The target is 8-oxo-dGTP diphosphatase from Bacteroidota.

Target sequence: MKHYKVVAAVIEHEGAVLCTQKGEHNYPYLSYKYEFPGGKVEHGERDEDALIREIDEELALCIRVNRKIAVVNHQYPDFMITLTAFHCNSTSREVTLVEHLHAVWLPKEKLKTLAWAAADQPILQYL

Starting nanobody, numbered sequentially along the chain: QVQLQESGGGLVQPGGSLRLSCAASGTTYGIEALGWYRQAPGKERELVASITSEGTTVYAESVEGRFTISRDNVKNTLYLQMNSLKPEDTAMYYCRDFDSDSWGQGTQVTVSS

This is the structural model for those sequences.
Amino acid sequence: MKHYKVVAAVIEHEGAVLCTQKGEHNYPYLSYKYEFPGGKVEHGERDEDALIREIDEELALCIRVNRKIAVVNHQYPDFMITLTAFHCNSTSREVTLVEHLHAVWLPKEKLKTLAWAAADQPILQYL
Amino acid sequence: QVQLQESGGGLVQPGGSLRLSCAASGTTYGIEALGWYRQAPGKERELVASITSEGTTVYAESVEGRFTISRDNVKNTLYLQMNSLKPEDTAMYYCRDFDSDSWGQGTQVTVSS
């Protein structure tokens, strides 16, 4: 079974957290789900550097990576994922959606109102 | 009412291992997620590991790679295998059911030479 190792950014700006929505996906359990944005770490790349690169590529947003929050290990029906979540700050809420369908900034207490991808949902308990 | 009871704490040397258990009773159908917290003297209680009924595990950075959380859904028992223990791991360890916000009484882990 394929195992993806990814980093994810919990990006905070003035008390709100960035939530990004996936578009239609080949795996229905991921379609239109919300996630913390991020991606794969390239060979030889530090986790924090991968996050800065991925967030710039996906959202055109400049972030500062503060600390690792948690590591999630989740098995989807078709693959396994290890997701390392980091607390980040941005200087702006302006994003350019390159691959995500939608983005919203929500206070922490509103995060549970979204339909999160299963691997991302448990991160809410660590915020 | 979910009732939680921890066991397995004790005194151990640095580099040693302990296995904590948390027995859950009461309403077992609604236990979707369980977690281990710890509280060192003078510090706030922190979440160190959690697991869902589907087997999704989450570890805080401070314990990742050293601690392993698991659960037995038949016995409704949560486990924490703690390896490579450090003095910094000295704390009272608590089991929590996130859905009911129920807590156990705690079990003391002391890592000291």
């Amino acid at each position: 079974m394929k195992h993806y190792k990814v980093v994810a950014a919990v990006i905070e700006h003035e008390g709100a957290v960035l939530c990004t929505q996936k578009g239609e996906h080949n795996y229905p359990y991921l379609s239109y789900k919300y996630e913390f944005p991020g991606g794969k770490v390239e060979h030889g790349e530090r986790d924090e550097d991968a996050l800065i690169r991925e967030i710039d590529e996906e959202l055109a947003l400049c972030i500062r990576v503060n600390r690792k929050i948690a590591v999630v290990n989740h098995q989807y029906p078709d693959f396994m994922i290890t997701l390392t979540a980091f607390h980040c700050n941005s200087t702006s809420r302006e994003v350019t959606l390159v691959e995500h369908l939608h983005a919203v900034w929500l206070p922490k207490e509103k995060l549970k109102t979204l339909a999160w991808a299963a691997a991302d949902q448990p991160i809410l308990q660590y915020l | 009412q979910v009732q939680l009871q921890e066991s397995g704490g004790g005194l151990v040397q640095p580099g040693g291992s302990l296995r904590l258990s948390c027995a859950a009773s009461g309403t077992t159908y609604g236990i979707e997620a369980l977690g281990w917290y710890r509280q060192a003297p003078g510090k706030e209680r922190e979440l160190v590991a959690s697991i869902t009924s589907e087997g999704t595990t989450v570890y805080a950075e401070s314990v990742e790679g050293r601690f392993t959380i698991s659960r037995d859904n038949v016995k409704n028992t949560l486990y924490l295998q703690m390896n490579s223990l450090k003095p910094e791991d000295t704390a009272m360890y608590y089991c929590r059911d996130f859905d009911s916000d129920s807590w156990g009484q705690g079990t003391q882990v002391t890592v000291s030479s």

All structures and outcomes here are model predictions, and none has been checked by experiment.

## Trial 1: V58W

Swapping V58W into CDR2 of the starting nanobody, our first baseline, makes the modelled interface deteriorate sharply. The binder's Val58 packs against the target's Val72, Pro122 and Tyr126, and its backbone hydrogen-bonds to Tyr126. With tryptophan, no reliable binding arrangement is predicted. This hydrophobic spot, where a target strand meets a helix, probably has no room for a double ring.

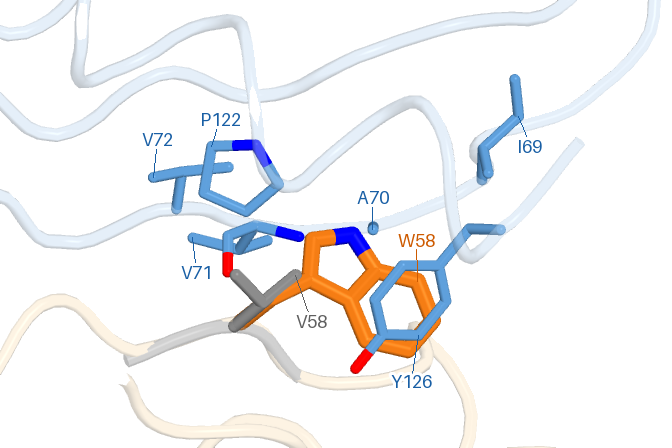
V58W laid onto the baseline pose near target Val72, Pro122 and Tyr126, with the old side chain gray, the new one orange and target residues blue. Only one of the repeated predictions is pictured each time, with dashes for its possible hydrogen bonds; the description keeps to bonds found in a majority of the models.

## Trial 2: T56I

With T56I, also in CDR2, the modelled interface deteriorates severely. The binder's Thr56 both hydrogen-bonds to and rests against the target's His74, whereas the variant has no dependable pose. Isoleucine keeps threonine's branched shape but is larger and lacks the hydroxyl, and either difference could matter.

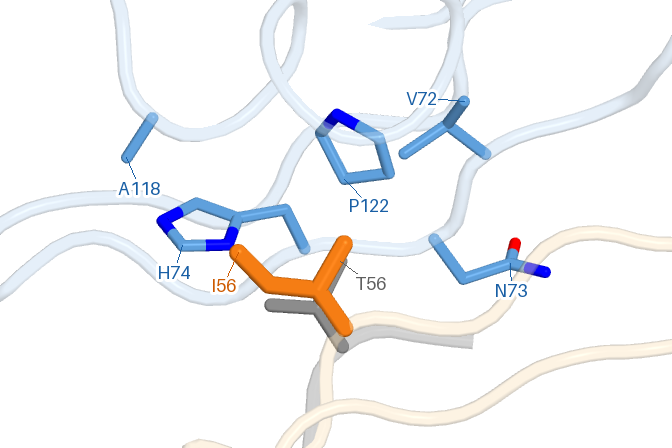
T56I overlaid on the baseline pose beside target Asn73, His74 and Pro122.

## Trial 3: F98L

The swap F98L in CDR3 improves the modelled interface. Leucine lies against the target's Gln125, as phenylalanine did, but the hydrogen bonds nearby rearrange. The binder's Ser50 and Val58 give up theirs to Tyr126, Ser50 bonds to Gln125 instead, and the backbone of binder Ala60 picks up Tyr126. The smaller, more flexible side chain may fit more easily against the helix. F98L joins the baseline.

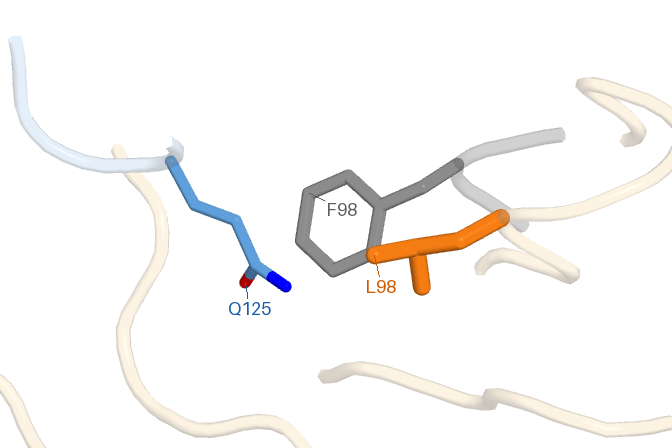
F98L next to target Gln125.

## Trial 4: G55Q and Y59W

Two CDR2 swaps, G55Q and Y59W, together cause a large deterioration in the modelled interface. In the baseline, binder Gly55 only grazes the target's Asn73, while binder Tyr59 pairs backbone to backbone with target Val71, as neighbouring strands do in a sheet. The variant cannot be placed with confidence. Both swaps add bulk, and this trial alone cannot separate their effects.

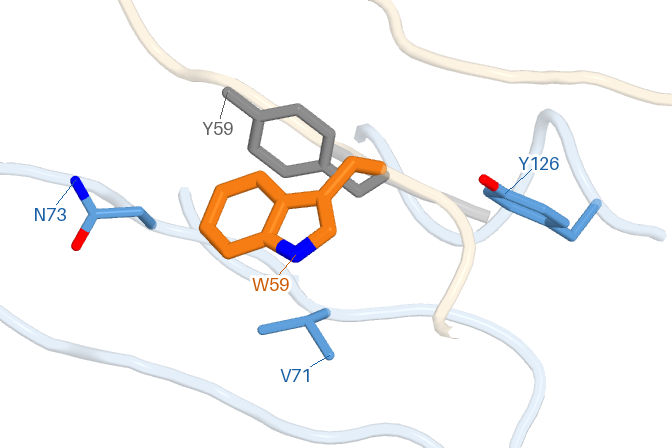
Y59W, one of the two swaps, with target Val71, Asn73 and Tyr126.

## Trial 5: T57V

The modelled interface deteriorates greatly with T57V. The binder's Thr57, in CDR2, holds the target's Asn73 by both a backbone pairing and a side-chain hydrogen bond, and no convincing complex emerges with valine. Since valine has almost the same shape, with a methyl in place of the hydroxyl, the likely trouble is a wholly nonpolar group beside the asparagine's amide.

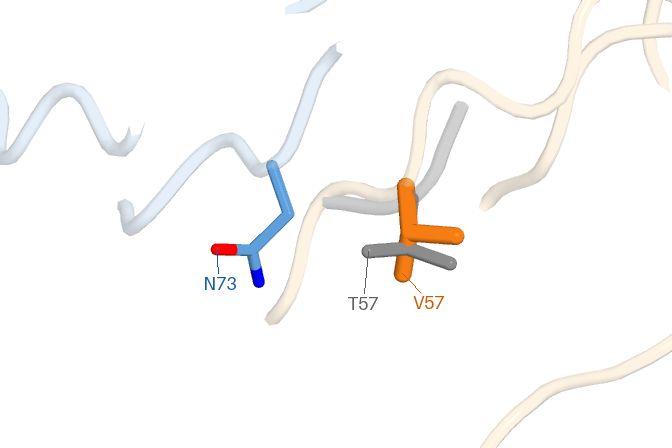
T57V beside target Asn73.

## Trial 6: T57E

T57E makes the modelled interface deteriorate, though less than valine did. Glutamate preserves the backbone pairing with target Asn73 but loses the side-chain bond, and the backbone bond to target Tyr126 shifts from binder Ala60 to Val58. A polar residue seems easier to accommodate here, although glutamate may be too long to stand in for threonine.

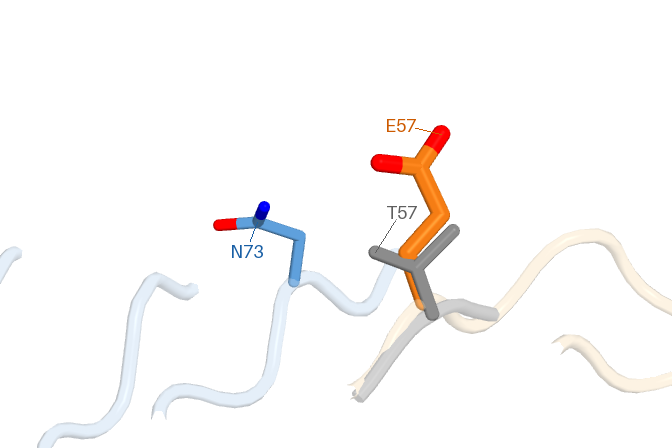
T57E beside target Asn73.

## Trial 7: T56I and L98K

Combining T56I with L98K leads to a steep deterioration of the modelled interface. No trustworthy pose remains to replace the one in which binder Thr56 meets target His74 and binder Leu98 meets target Gln125. T56I had this effect by itself in the starting design, so we learn little about lysine at 98.

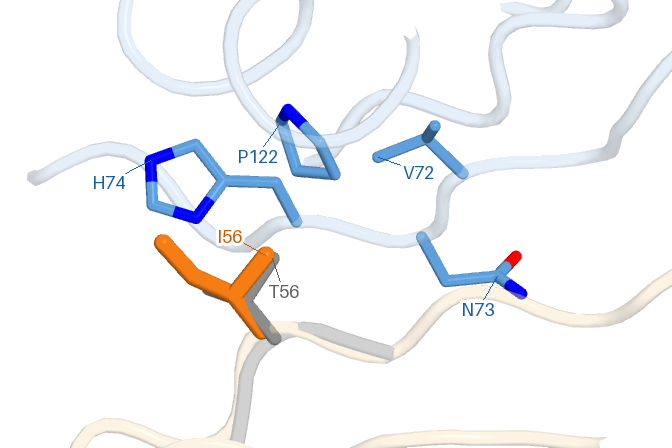
T56I, one of the two swaps, near target Val72, Asn73, His74 and Pro122.

## Trial 8: Y59W

When Y59W is made alone, the modelled interface deteriorates heavily. The binder's Tyr59 pairs with target Val71 through its backbone, which tryptophan could in principle do too, yet the variant finds no reliable pose. The wider ring may crowd the paired strands. This swap is enough to account for trial 4, leaving the effect of G55Q unknown.

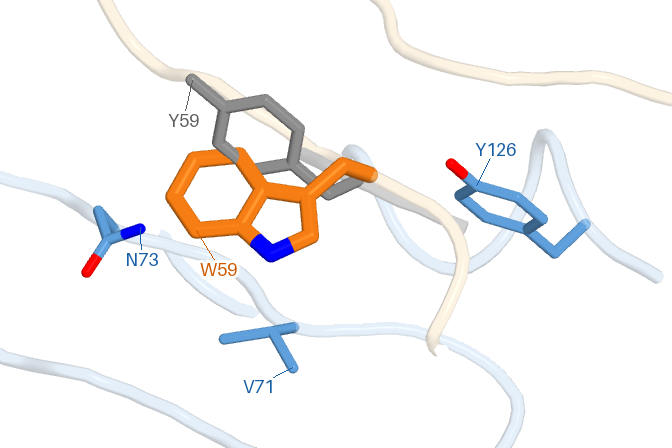
Y59W with target Val71, Asn73 and Tyr126.

## Trial 9: V58P

V58P brings a major deterioration in the modelled interface. Where binder Val58 nestled among the target's Val72, Pro122 and Tyr126, proline leaves the complex poorly defined. Proline has no backbone NH and restricts the chain's shape, so it plausibly distorts the strand between binder residues 57 and 59, both of which pair with the target.

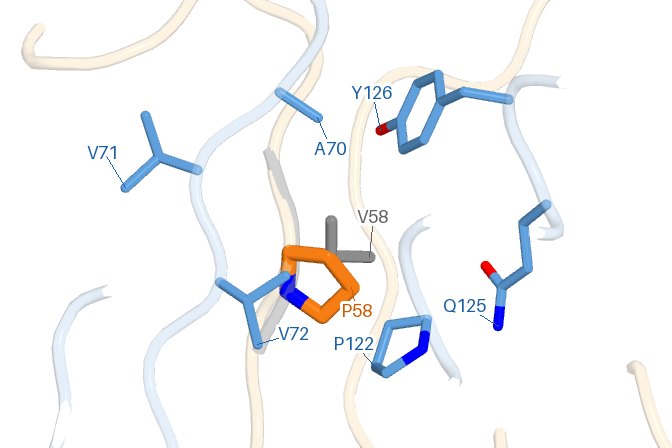
V58P superimposed on the baseline pose among target Val72, Pro122 and Tyr126.

## Trial 10: S50T

After the CDR2 swap S50T, the modelled interface deteriorates sharply. The binder's Ser50 hydrogen-bonds to target Gln125, but threonine loses that bond and merely brushes Tyr126. Binder Ala60 also loses its packing and bond to Tyr126, while the Val58 backbone regains a bond there. The hydroxyl is still present, so the added methyl probably keeps it from pointing usefully.

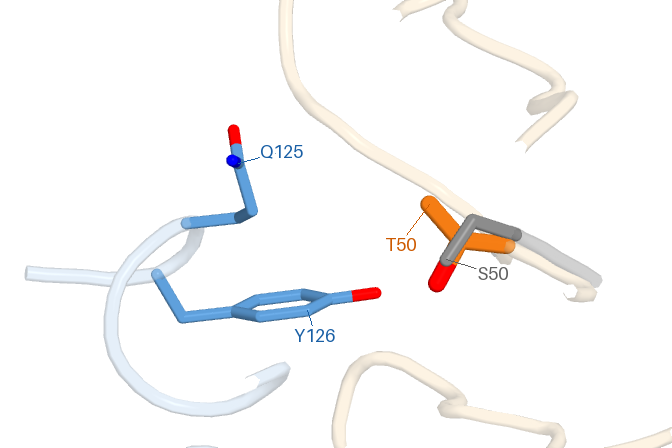
S50T with target Gln125 and Tyr126.

## Trial 11: Y59V

With Y59V, the modelled interface improves. Valine keeps the backbone pairing with target Val71, so that contact does not need an aromatic ring. The backbone of binder Val48 gains a hydrogen bond to target Tyr126, while binder Thr57 loses its side-chain bond to Asn73, which is evidently not indispensable. Valine's preference for strands may help the pairing. The baseline now carries Y59V and F98L.

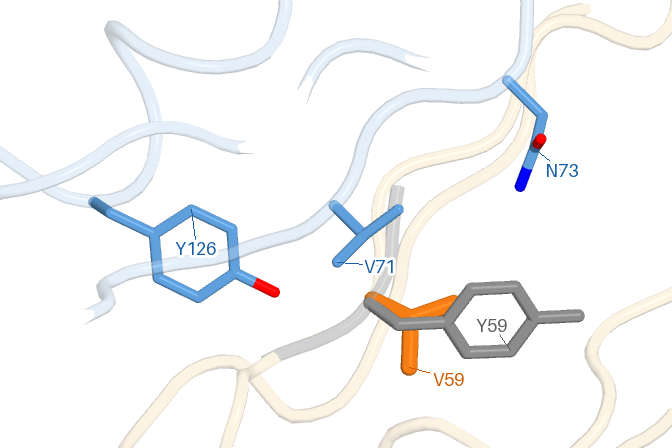
Y59V with target Val71, Asn73 and Tyr126.

## Trial 12: L98F

Restoring phenylalanine with L98F makes the modelled interface deteriorate substantially. Binder Leu98 packs against target Gln125, whereas the ring hardly reaches it. Binder Ser50 switches from Gln125 back to Tyr126, and the backbone bonds to Tyr126 from binder Val48 and Ala60 give way to one from Val58. Leucine has now beaten phenylalanine in two backgrounds.

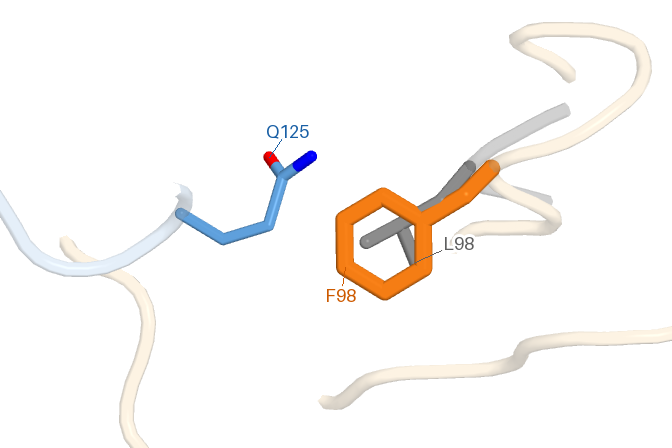
L98F next to target Gln125.

## Trial 13: T56K

The modelled interface deteriorates severely under T56K. Binder Thr56 offers target His74 a hydrogen bond and packing at short range, and with lysine the model settles on no clear pose. Lysine can donate hydrogen bonds, but its charged tip probably sits too far from the backbone to do the same job.

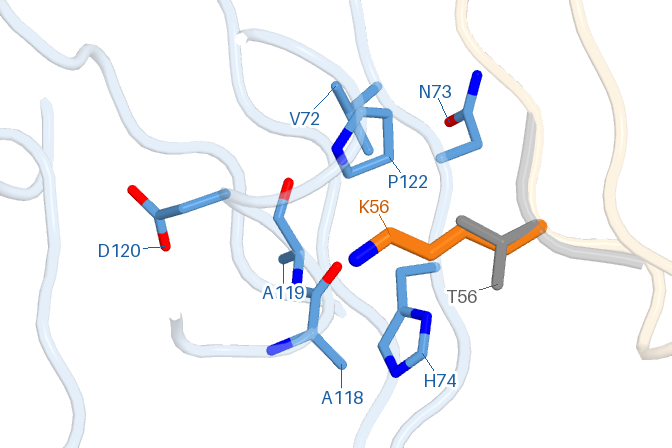
T56K laid onto the baseline pose near target His74, Ala118, Ala119 and Asp120.

## Trial 14: T56D and L98D

Introducing two aspartates, T56D and L98D, produces a large deterioration in the modelled interface. Binder Asp56 still leans on target His74 but hydrogen-bonds to the backbone of Gln75 instead, and binder Asp98 scarcely contacts Gln125. The binder's Thr57 recovers its bond to Asn73, while its Val48 and Ser50 lose theirs to Tyr126 and Gln125. Both swapped sites lose a contact, so neither can be singled out.

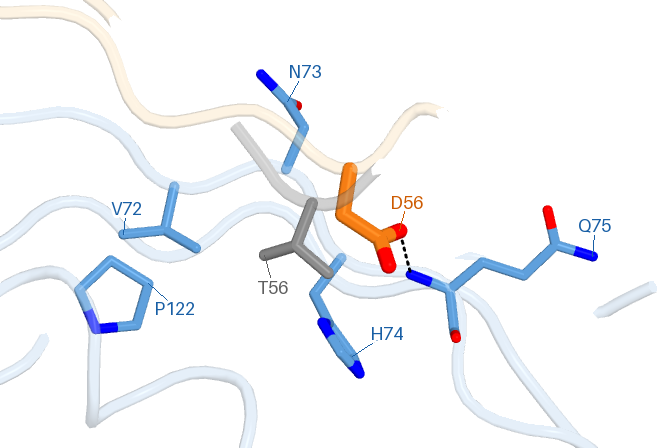
T56D, one of the two swaps, near target His74 and Gln75.

## Trial 15: T56S

T56S makes the modelled interface deteriorate greatly. Serine retains the hydroxyl that binder Thr56 presents to target His74, yet no credible pose is found. Read alongside isoleucine, this suggests that both parts of threonine count: the hydroxyl bonds, while the methyl packs and may hold the hydroxyl in position.

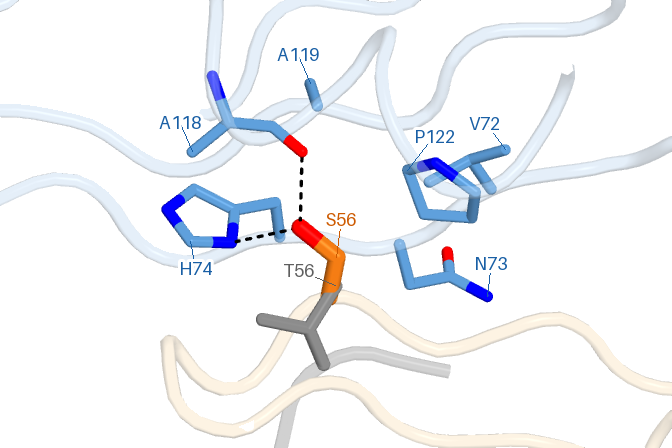
T56S near target Asn73, His74 and Pro122.

## Trial 16: S50I

A steep deterioration of the modelled interface follows S50I. Isoleucine packs against target Gln125 but cannot make the hydrogen bond that binder Ser50 provided. Like threonine, it branches right next to the backbone, a shape this position appears to tolerate poorly.

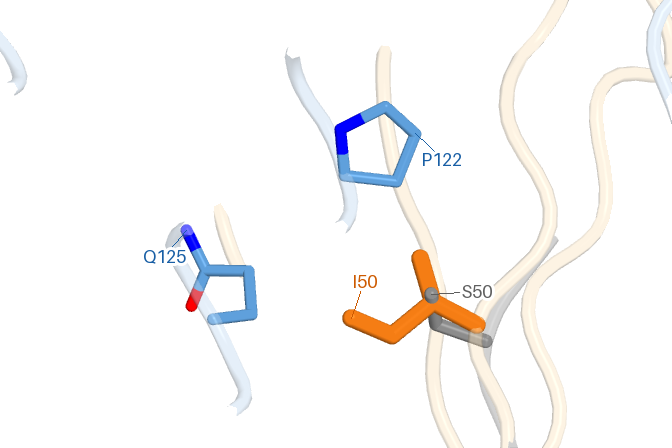
S50I with target Pro122 and Gln125.

## Trial 17: T56Q

With T56Q, the modelled interface deteriorates drastically. The close contact between binder Thr56 and target His74 gives way to an uncertain pose. Glutamine is neutral and a capable hydrogen bonder, so polarity alone seems insufficient here without threonine's compact shape.

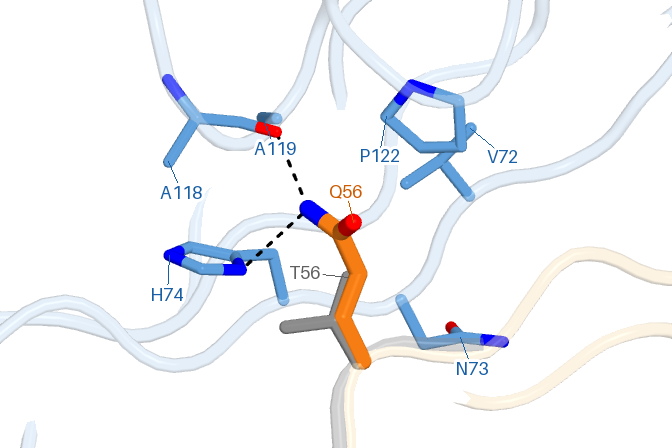
T56Q near target Asn73, His74 and Pro122.

## Trial 18: V58A and V59Y

Pairing V58A with V59Y improves the modelled interface. Binder Ala58 packs on the target's Val72 and Tyr126, no longer reaches Pro122, and gains a backbone bond to Tyr126. The restored Tyr59 keeps the pairing with target Val71. The binder's Thr57 bonds to Asn73 again, and its Ser50 trades Gln125 for two bonds to Tyr126, which loses its bonds from binder Val48 and Ala60.

This design differs from the trial 3 baseline only by V58A and outranks it, so alanine helps when tyrosine is at 59. Its small size may let the strand settle closer to the target. This variant becomes the baseline.

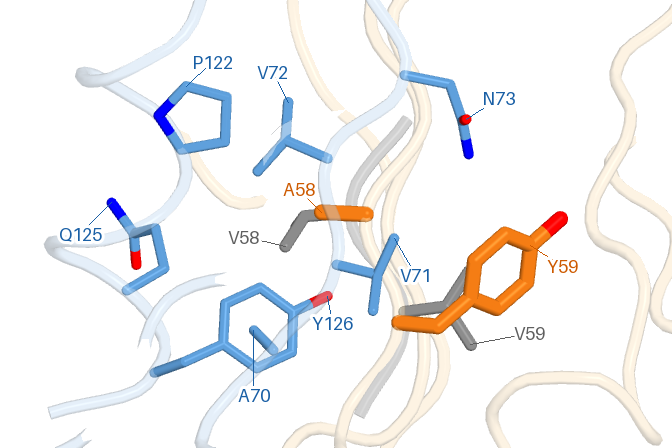
V58A and V59Y with target Val71, Val72, Asn73, Pro122 and Tyr126.

## Trial 19: S50Y

The modelled interface deteriorates with S50Y. Binder Ser50 makes backbone and side-chain hydrogen bonds to target Tyr126, and tyrosine exchanges both for packing on Pro122. Its hydroxyl presumably lies too far out to replace serine's, and the new packing does not compensate.

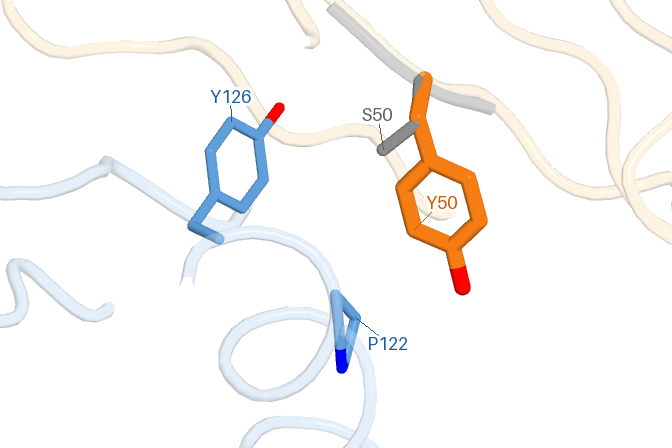
S50Y with target Pro122 and Tyr126.

## What the predictions favor

The best design is that of trial 18. It carries V58A and F98L, and its modelled interface is confidently placed and greatly improved over the start.

Final sequence: QVQLQESGGGLVQPGGSLRLSCAASGTTYGIEALGWYRQAPGKERELVASITSEGTTAYAESVEGRFTISRDNVKNTLYLQMNSLKPEDTAMYYCRDLDSDSWGQGTQVTVSS

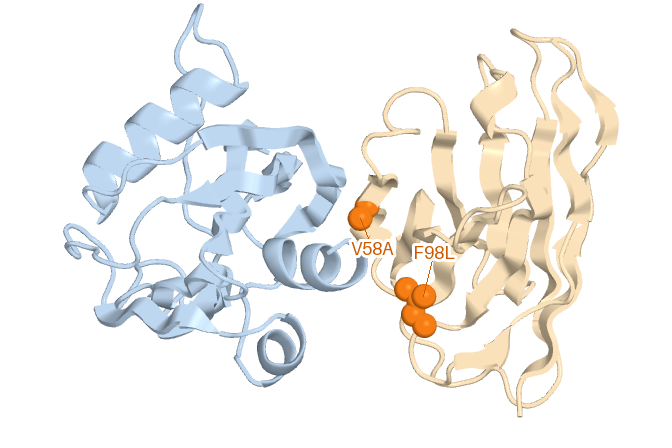
The final complex, with the target pale blue, the binder pale orange and the side chains that differ from the start as orange spheres.

The predictions favor a binder that lays a strand alongside the target's. Binder residues 57, 59 and 61 pair through their backbones with target Asn73, Val71 and Ile69, and the framework's Glu61 and Glu64 pack on target Lys68 and Val71. On the neighbouring helix, target Tyr126 gathers contacts from the binder's Leu47, Ser50, Ala58 and Ala60.

Small side chains do best in this region: threonine at 56 against target His74, threonine at 57 beside Asn73, alanine at 58 against Val72 and Tyr126, and serine at 50 as a short, unbranched hydrogen-bond partner for the helix. Position 59 accepts tyrosine or valine. At 98, near target Gln125, leucine is preferred to phenylalanine, although it is not among the final design's main contacts.

The predictions argue against tryptophan at 58 or 59, proline at 58, valine or glutamate at 57, and branched or bulky residues at 50. They also favor leaving Thr56 alone, since every variant that replaced it, even with serine, fared far worse.